# A minibinder against bacterial thioredoxin

The target was bacterial thioredoxin: MEHLTLDTFKTKVFDFENSKEWKFEGDKPCIIDFYADWCGPCKMVAPILEELSKEYDGKVDIYKIDTEKEQELAGVFGIRSIPSILFVPMNAQPQMAAGALPKNAFEQAIKEVLSVEK

The starting binder was: QSFVELGEEYKREFPEEYRELERKAKREAAKRGISVRKQMAIFALQLSIALSSGSEDPLEDLRDILEFLQ

A model of the two together, with the target as the first chain:
Amino acid sequence: MEHLTLDTFKTKVFDFENSKEWKFEGDKPCIIDFYADWCGPCKMVAPILEELSKEYDGKVDIYKIDTEKEQELAGVFGIRSIPSILFVPMNAQPQMAAGALPKNAFEQAIKEVLSVEK
Amino acid sequence: QSFVELGEEYKREFPEEYRELERKAKREAAKRGISVRKQMAIFALQLSIALSSGSEDPLEDLRDILEFLQ
């Protein structure tokens, strides 16, 4: 799964430096995992996201943000706990879920928030 | 809806809470080396996400974020 930096986030997801409103830059819905290496629950989410990345290849992009390396991004999105999962649809406001999710919760969010069927 | 419009709606609806947020925004903007206007846009983004995520008290969520990050 691709890791986003401040610069790639702005080009692939949202240019918060230059936008007056939410405007998604991507061409597919995406999921963004805010994590850290020291975070035990984050390690439980990672293999679930690897499975989903393969299952939804070409339909949903899945990215990771290392909050230790990308502290500015974490601050911009008000990350208070990890993991935090951002669900980004094509034509609506993104939604954030705090904490680890089981696979079926991700699948439900992909269907209901991202409007993507398997 | 623009970030400015969202902020003005909250200012009208919750004026005292908004004033507290502005004071914290001034401090946070100085810490980050950015304008107060840009920091307020960041708060509007966070507020927008809280609203879309079903938060029952988006302004309290913002205050909690600010306290956690300080």

Every structure described here, and every gain, loss or lack of change in binding, is a computational estimate rather than a measurement.

## The edges and middle of the interface

Per the model, binding fell sharply after the binder mutations Gln1 to Asn, Lys38 to Ala and Ile65 to Val. Lys38, on the third helix, had formed a salt bridge with the target's Glu17, which alanine cannot do. Ile65, on the fourth helix, had rested against the target's Gly78 and Arg80, while Gln1 had only grazed its Glu21. The variant could not be placed reliably, so the cause remained uncertain.

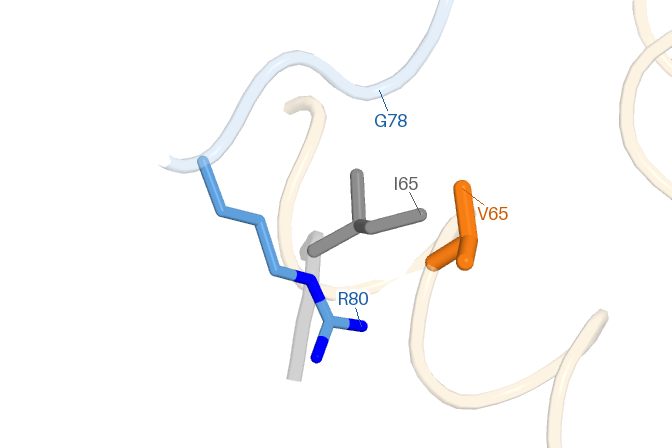
Ile65 to Val near Gly78 and Arg80, with the old side chain gray, the new one orange and target residues blue. Here and below, any dashes link polar atoms that lie close in one sampled model; the description keeps to bonds found in a majority of the models.

For Ser2 to Tyr, Phe3 to Tyr and Ser52 to Glu, the prediction was binding far weaker than the starting design's. Phe3, on the first helix, had lain against the target's Phe14, Lys20 and Glu21, with Ser2 at the fringe. Ser52 had hydrogen-bonded to the backbone of the target's Pro94. All three replacements were larger and may have crowded the interface, but no dependable pose emerged.

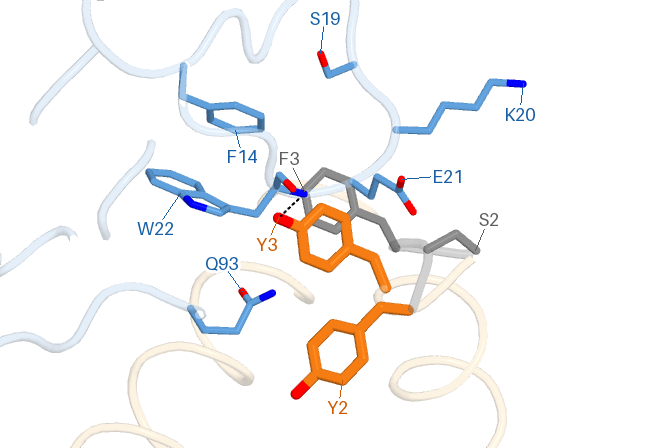
Phe3 to Tyr and Ser2 to Tyr near the target's Phe14, Lys20 and Glu21.

Introducing Lys38 to Arg and Ile49 to Glu gave a steep decline in predicted binding. Arginine preserved the positive charge at position 38, whereas glutamate put a charge where Ile49 had touched the target's nonpolar Phe77 and Pro94. Burying a charge is costly, a plausible explanation, although the model found no convincing placement.

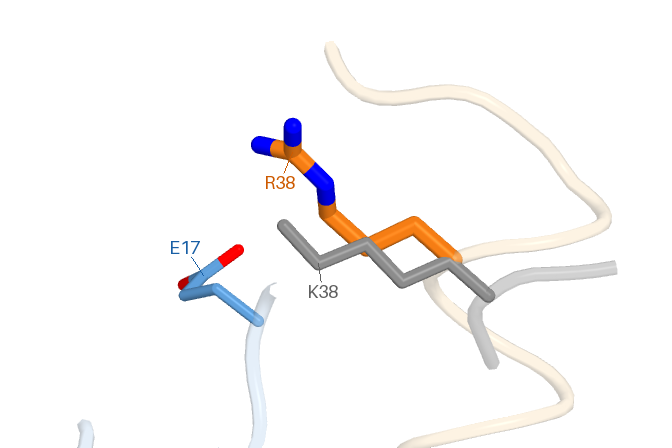
Lys38 to Arg near the target's Glu17, with the variant overlaid on the earlier pose.

## The target's Glu17 loop

With Tyr10 to Phe, Lys38 to Arg and Phe68 to Ala, computed binding held about steady. Arg38 exchanged the salt bridge for packing against the target's Glu17 and hydrogen bonds to the backbone of its Phe16 and Glu17. Ala68 hardly reached the target's Arg80, which Phe68 had leaned on, and position 10 made no lasting contact either way. Gains and losses may have cancelled, and the starting design stayed in place.

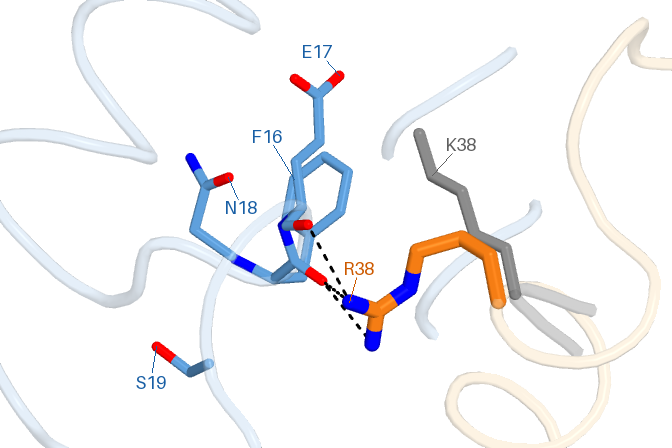
Lys38 to Arg beside the target's loop from Phe16 to Ser19.

Carrying Lys31 to Arg and Lys38 to Arg, the binder was predicted to bind more readily. Position 31, on the second helix, had no stable target contact before or after. Arg38 lay against the target's Glu17 without the salt bridge, while the binder's Asp61 gained one with the target's Arg80. These contacts did not clearly explain the gain. Both mutations were kept, making this the best design so far.

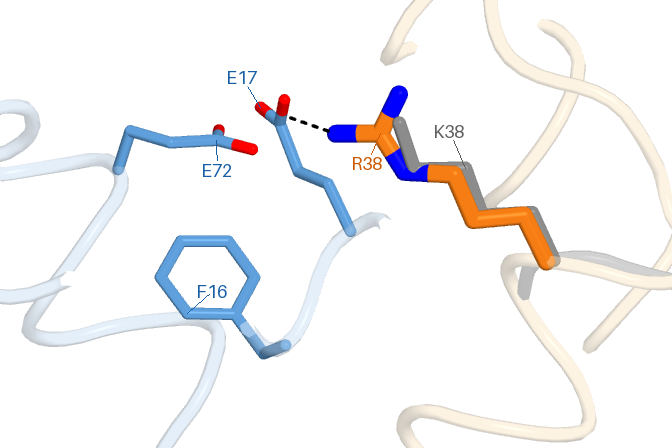
Lys38 to Arg with the target's Phe16, Glu17 and Glu72.

## Around the target's Phe14 and Trp22

As for Phe3 to Tyr, Ala41 to Ile and Phe68 to Ala, the model expected looser binding than for the best design so far. Tyr3 kept the backbone hydrogen bond to the target's Lys20 and touched its Trp22 instead of Ser19. Ile41, on the third helix, only brushed the target's Ser19 and Lys20, and Ala68 lost hold of its Arg80. The binder's Arg37 also came close to the target's Lys20, a potentially repulsive pairing.

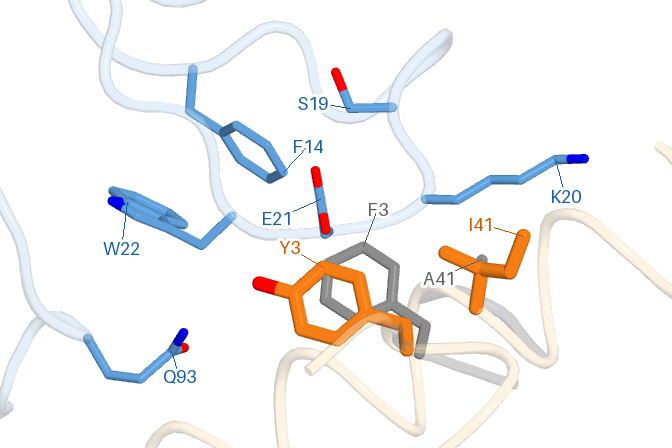
Phe3 to Tyr and Ala41 to Ile near the target's Phe14 and Ser19 to Trp22.

According to the model, binding moved downward after Leu45 to Met and Phe68 to Ala. Leu45, on the third helix, had nestled against the target's Phe14, Trp22 and Phe77, whereas Met45 exchanged Trp22 for Val76. Ala68 again left the target's Arg80, and the binder's Gln46 and Ile49 slipped off the target's Val76 and Leu86, respectively. The lost packing may have mattered, but neither mutation could be singled out.

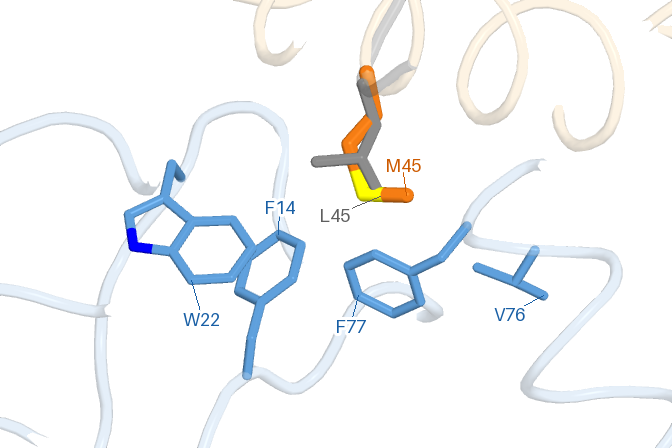
Leu45 to Met among the target's Phe14, Trp22, Val76 and Phe77.

For Phe3 to Tyr and Ala41 to Ile, the predicted verdict was weaker binding than the best design so far. Tyr3 added a hydrogen bond to the backbone of the target's Trp22, and Ile41 again made only glancing contact. The binder's Arg37 once more approached the target's Lys20, and its Asp61 lost the salt bridge to the target's Arg80. This pair thus lowered the prediction even with Phe68 intact, perhaps because the extra bulk disturbed the fit.

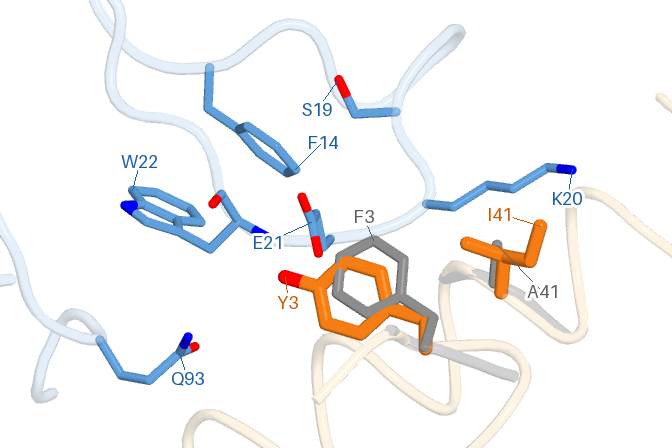
Phe3 to Tyr and Ala41 to Ile with the target's Phe14, Lys20, Glu21 and Trp22.

## The target's strand and flanking loops

Introducing Ser53 to Asn and Asp64 to Glu brought a large drop in modelled binding. Ser53, on the third helix, had hydrogen-bonded to the backbone of Met96 in a target strand. Asp64, on the fourth, had packed against the target's Arg80 and formed a salt bridge with it. The longer side chains may have spoiled these close fits, though there was no reliable pose to inspect.

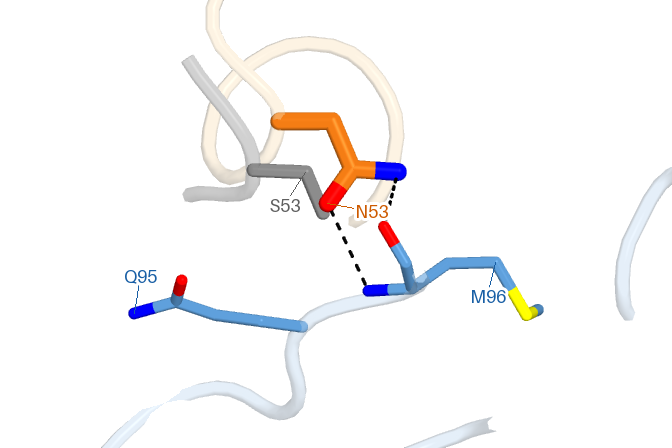
Ser53 to Asn beside the target's Gln95 and Met96.

With Phe3 to Ala and Phe68 to Ala, predicted binding deteriorated greatly. These mutations removed aromatic rings from opposite ends of the interface, one beside the target's Phe14 and the other beside its Arg80. No trustworthy pose remained. Since earlier Ala68 variants had retained one, losing Phe3 was the likelier cause.

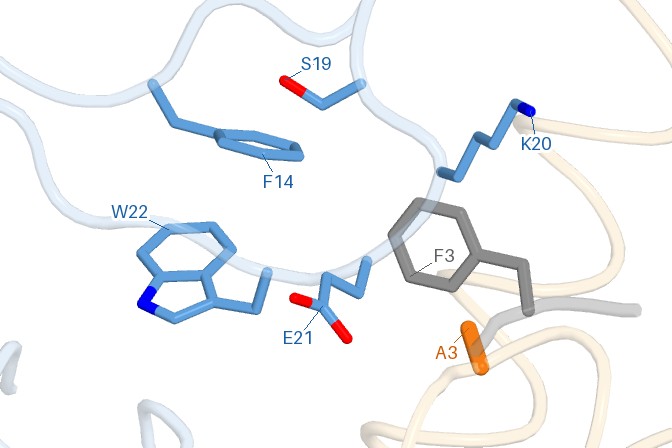
Phe3 to Ala near the target's Phe14 and Ser19 to Trp22, overlaid on the earlier pose.

## The target's Gly75 to Arg80 segment

Given Arg38 to Lys, Gln46 to Arg and Phe68 to Gln, the binder was expected to bind far more readily. Lys38 restored the salt bridge with the target's Glu17. Gln46, on the third helix, had hydrogen-bonded to the backbone of the target's Gly75 and Val76; Arg46 gave up those bonds and lay across Val76, Phe77 and Gly78. Gln68 still touched the target's Arg80 and added a hydrogen bond to its Gly78 backbone, which a phenylalanine side chain cannot make. Although the binder's Asp61 and Ile65 lost their contacts, all three mutations went forward in the new best design so far.

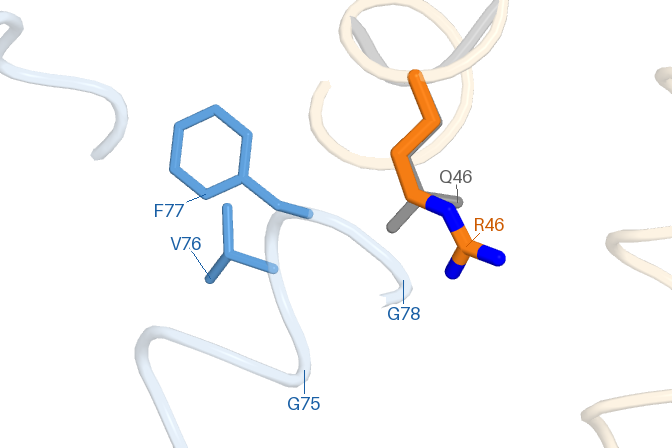
Gln46 to Arg against the target's Gly75 to Gly78.

Turning to Arg46 to Gln and Asp64 to Glu, the model predicted much looser binding. Gln46 recovered its backbone hydrogen bonds, and Glu64 kept the salt bridge to the target's Arg80 but no longer packed against it. The binder's Asp61 and Ile65 regained their contacts, while Gln68 lost its hydrogen bond to the target's Gly78. Restoring the older contacts was apparently not enough to compensate.

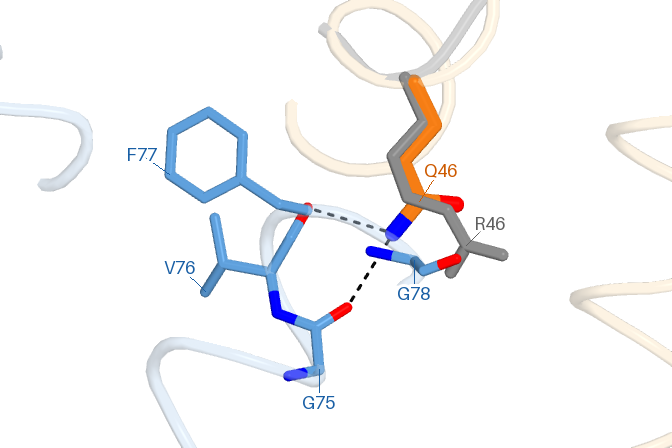
Arg46 to Gln with the target's Gly75, Val76, Phe77 and Gly78.

In the model, binding also moved far downward after Lys38 to Arg and Arg46 to Gln. Arg38 retained both the packing and the salt bridge with the target's Glu17. Gln46 again bonded to the target's Gly75 and Val76 backbone, and Gln68 again lost its bond to Gly78. The shared mutation suggested that Arg46 mattered, perhaps by favoring a pose in which Gln68 could make that bond.

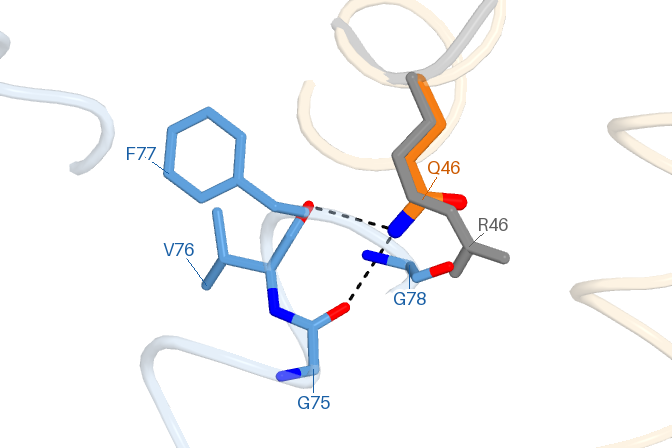
Arg46 to Gln beside the target's Gly75 to Gly78 segment.

## The target's aromatic patch and its neighbors

For Ser2 to Asp and Phe3 to Arg, the computed result was far weaker binding than the best design so far. Asp2 brought negative charge to a position near the target's Glu21, and Arg3 replaced the ring that had lain against its Phe14. Either could have been unfavorable, and the binder's placement was too uncertain to tell.

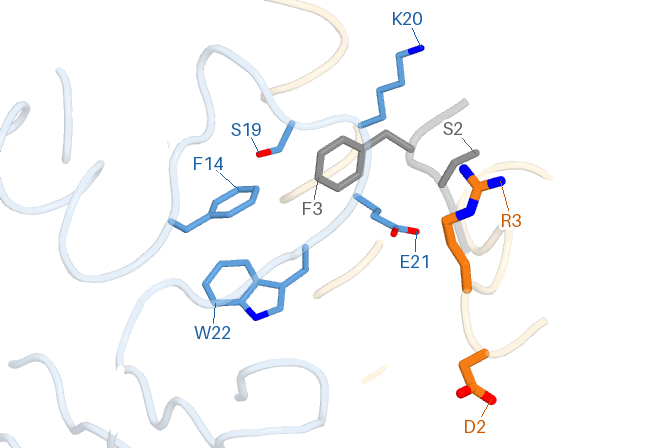
Phe3 to Arg and Ser2 to Asp near the target's Phe14, Lys20 and Glu21, overlaid on the earlier pose.

Introducing Phe3 to Arg, Ser52 to Asp and Asp64 to Ser produced a severe decline in predicted binding. Besides removing the ring, this put a charge where Ser52 had met the target's Gln93 and Pro94, and removed an acidic partner of its Arg80. With three sites altered and no credible pose, the loss could not be apportioned.

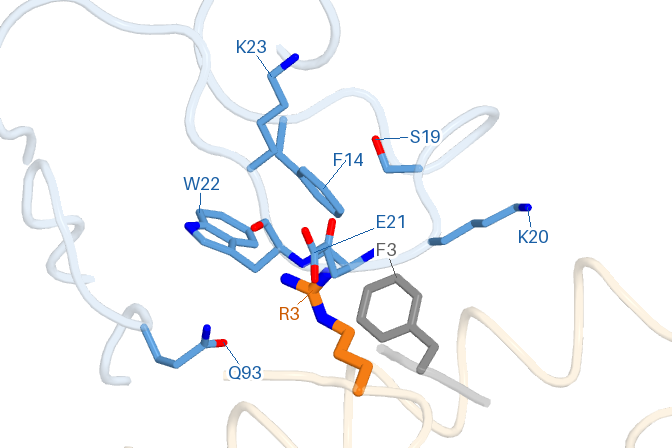
Phe3 to Arg near the target's Phe14 and Ser19 to Lys23, overlaid on the earlier pose.

With Lys38 to Arg and Leu45 to Met, predicted binding improved over the best design so far. Arg38 traded the salt bridge for hydrogen bonds to the backbone of the target's Phe16, Glu17 and Ser19, and packed against Glu17 and Asn18. Met45 kept the target's Phe14, Trp22 and Phe77 while adding Val76; in the earlier, weaker variant with Ala68, it had missed Trp22. The binder's Arg32 also gained a hydrogen bond to the target's Gly75 backbone. Both mutations were kept, and their benefit probably depended on the surrounding residues.

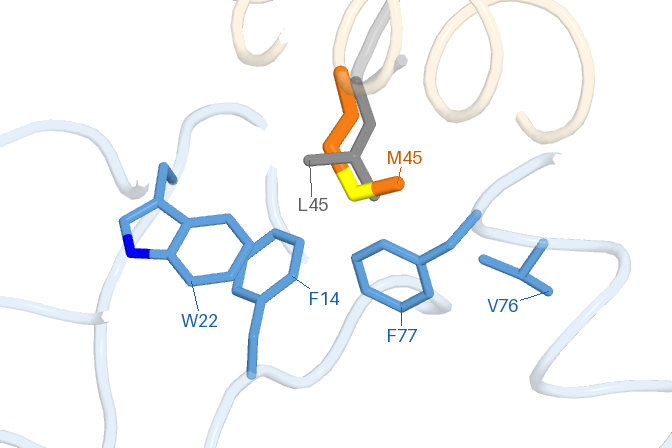
Leu45 to Met with the target's Phe14, Trp22, Val76 and Phe77.

## The whole interface

This last variant was the best overall, with a confidently modelled interface and predicted binding far better than at the start. It carried Lys31 to Arg, Lys38 to Arg, Leu45 to Met, Gln46 to Arg and Phe68 to Gln.

Its sequence was: QSFVELGEEYKREFPEEYRELERKAKREAARRGISVRRQMAIFAMRLSIALSSGSEDPLEDLRDILEQLQ

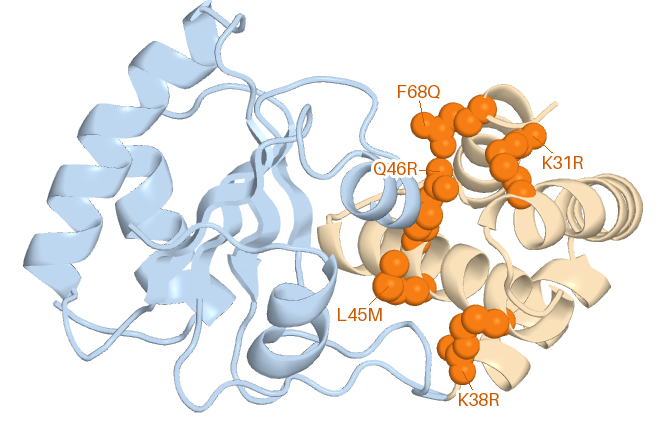
The final complex, with the target pale blue, the binder pale orange and side chains that differ from the start as orange spheres.

The predictions favored a nonpolar core on the binder: phenylalanine at position 3, methionine or leucine at 45, and isoleucine at 42 and 49, together covering the target's Phe14, Trp22, Val76, Phe77 and Pro94. Around it, they favored arginine or lysine at 38 for the target's Glu17 loop, and arginine at 46 with glutamine at 68 around its Gly78. The best design also kept small serines at 48, 52 and 53 to hydrogen-bond with the target's Gln93 and its Pro94 and Met96 backbone, and acidic Asp64 and Glu67 to pair with its Arg80.

Because mutations always came in groups, the warnings apply to combinations. The predictions disfavored those that replaced the binder's Phe3, put a charge at 49, enlarged Ser52 or Ser53, altered Asp64, or returned Arg46 to glutamine.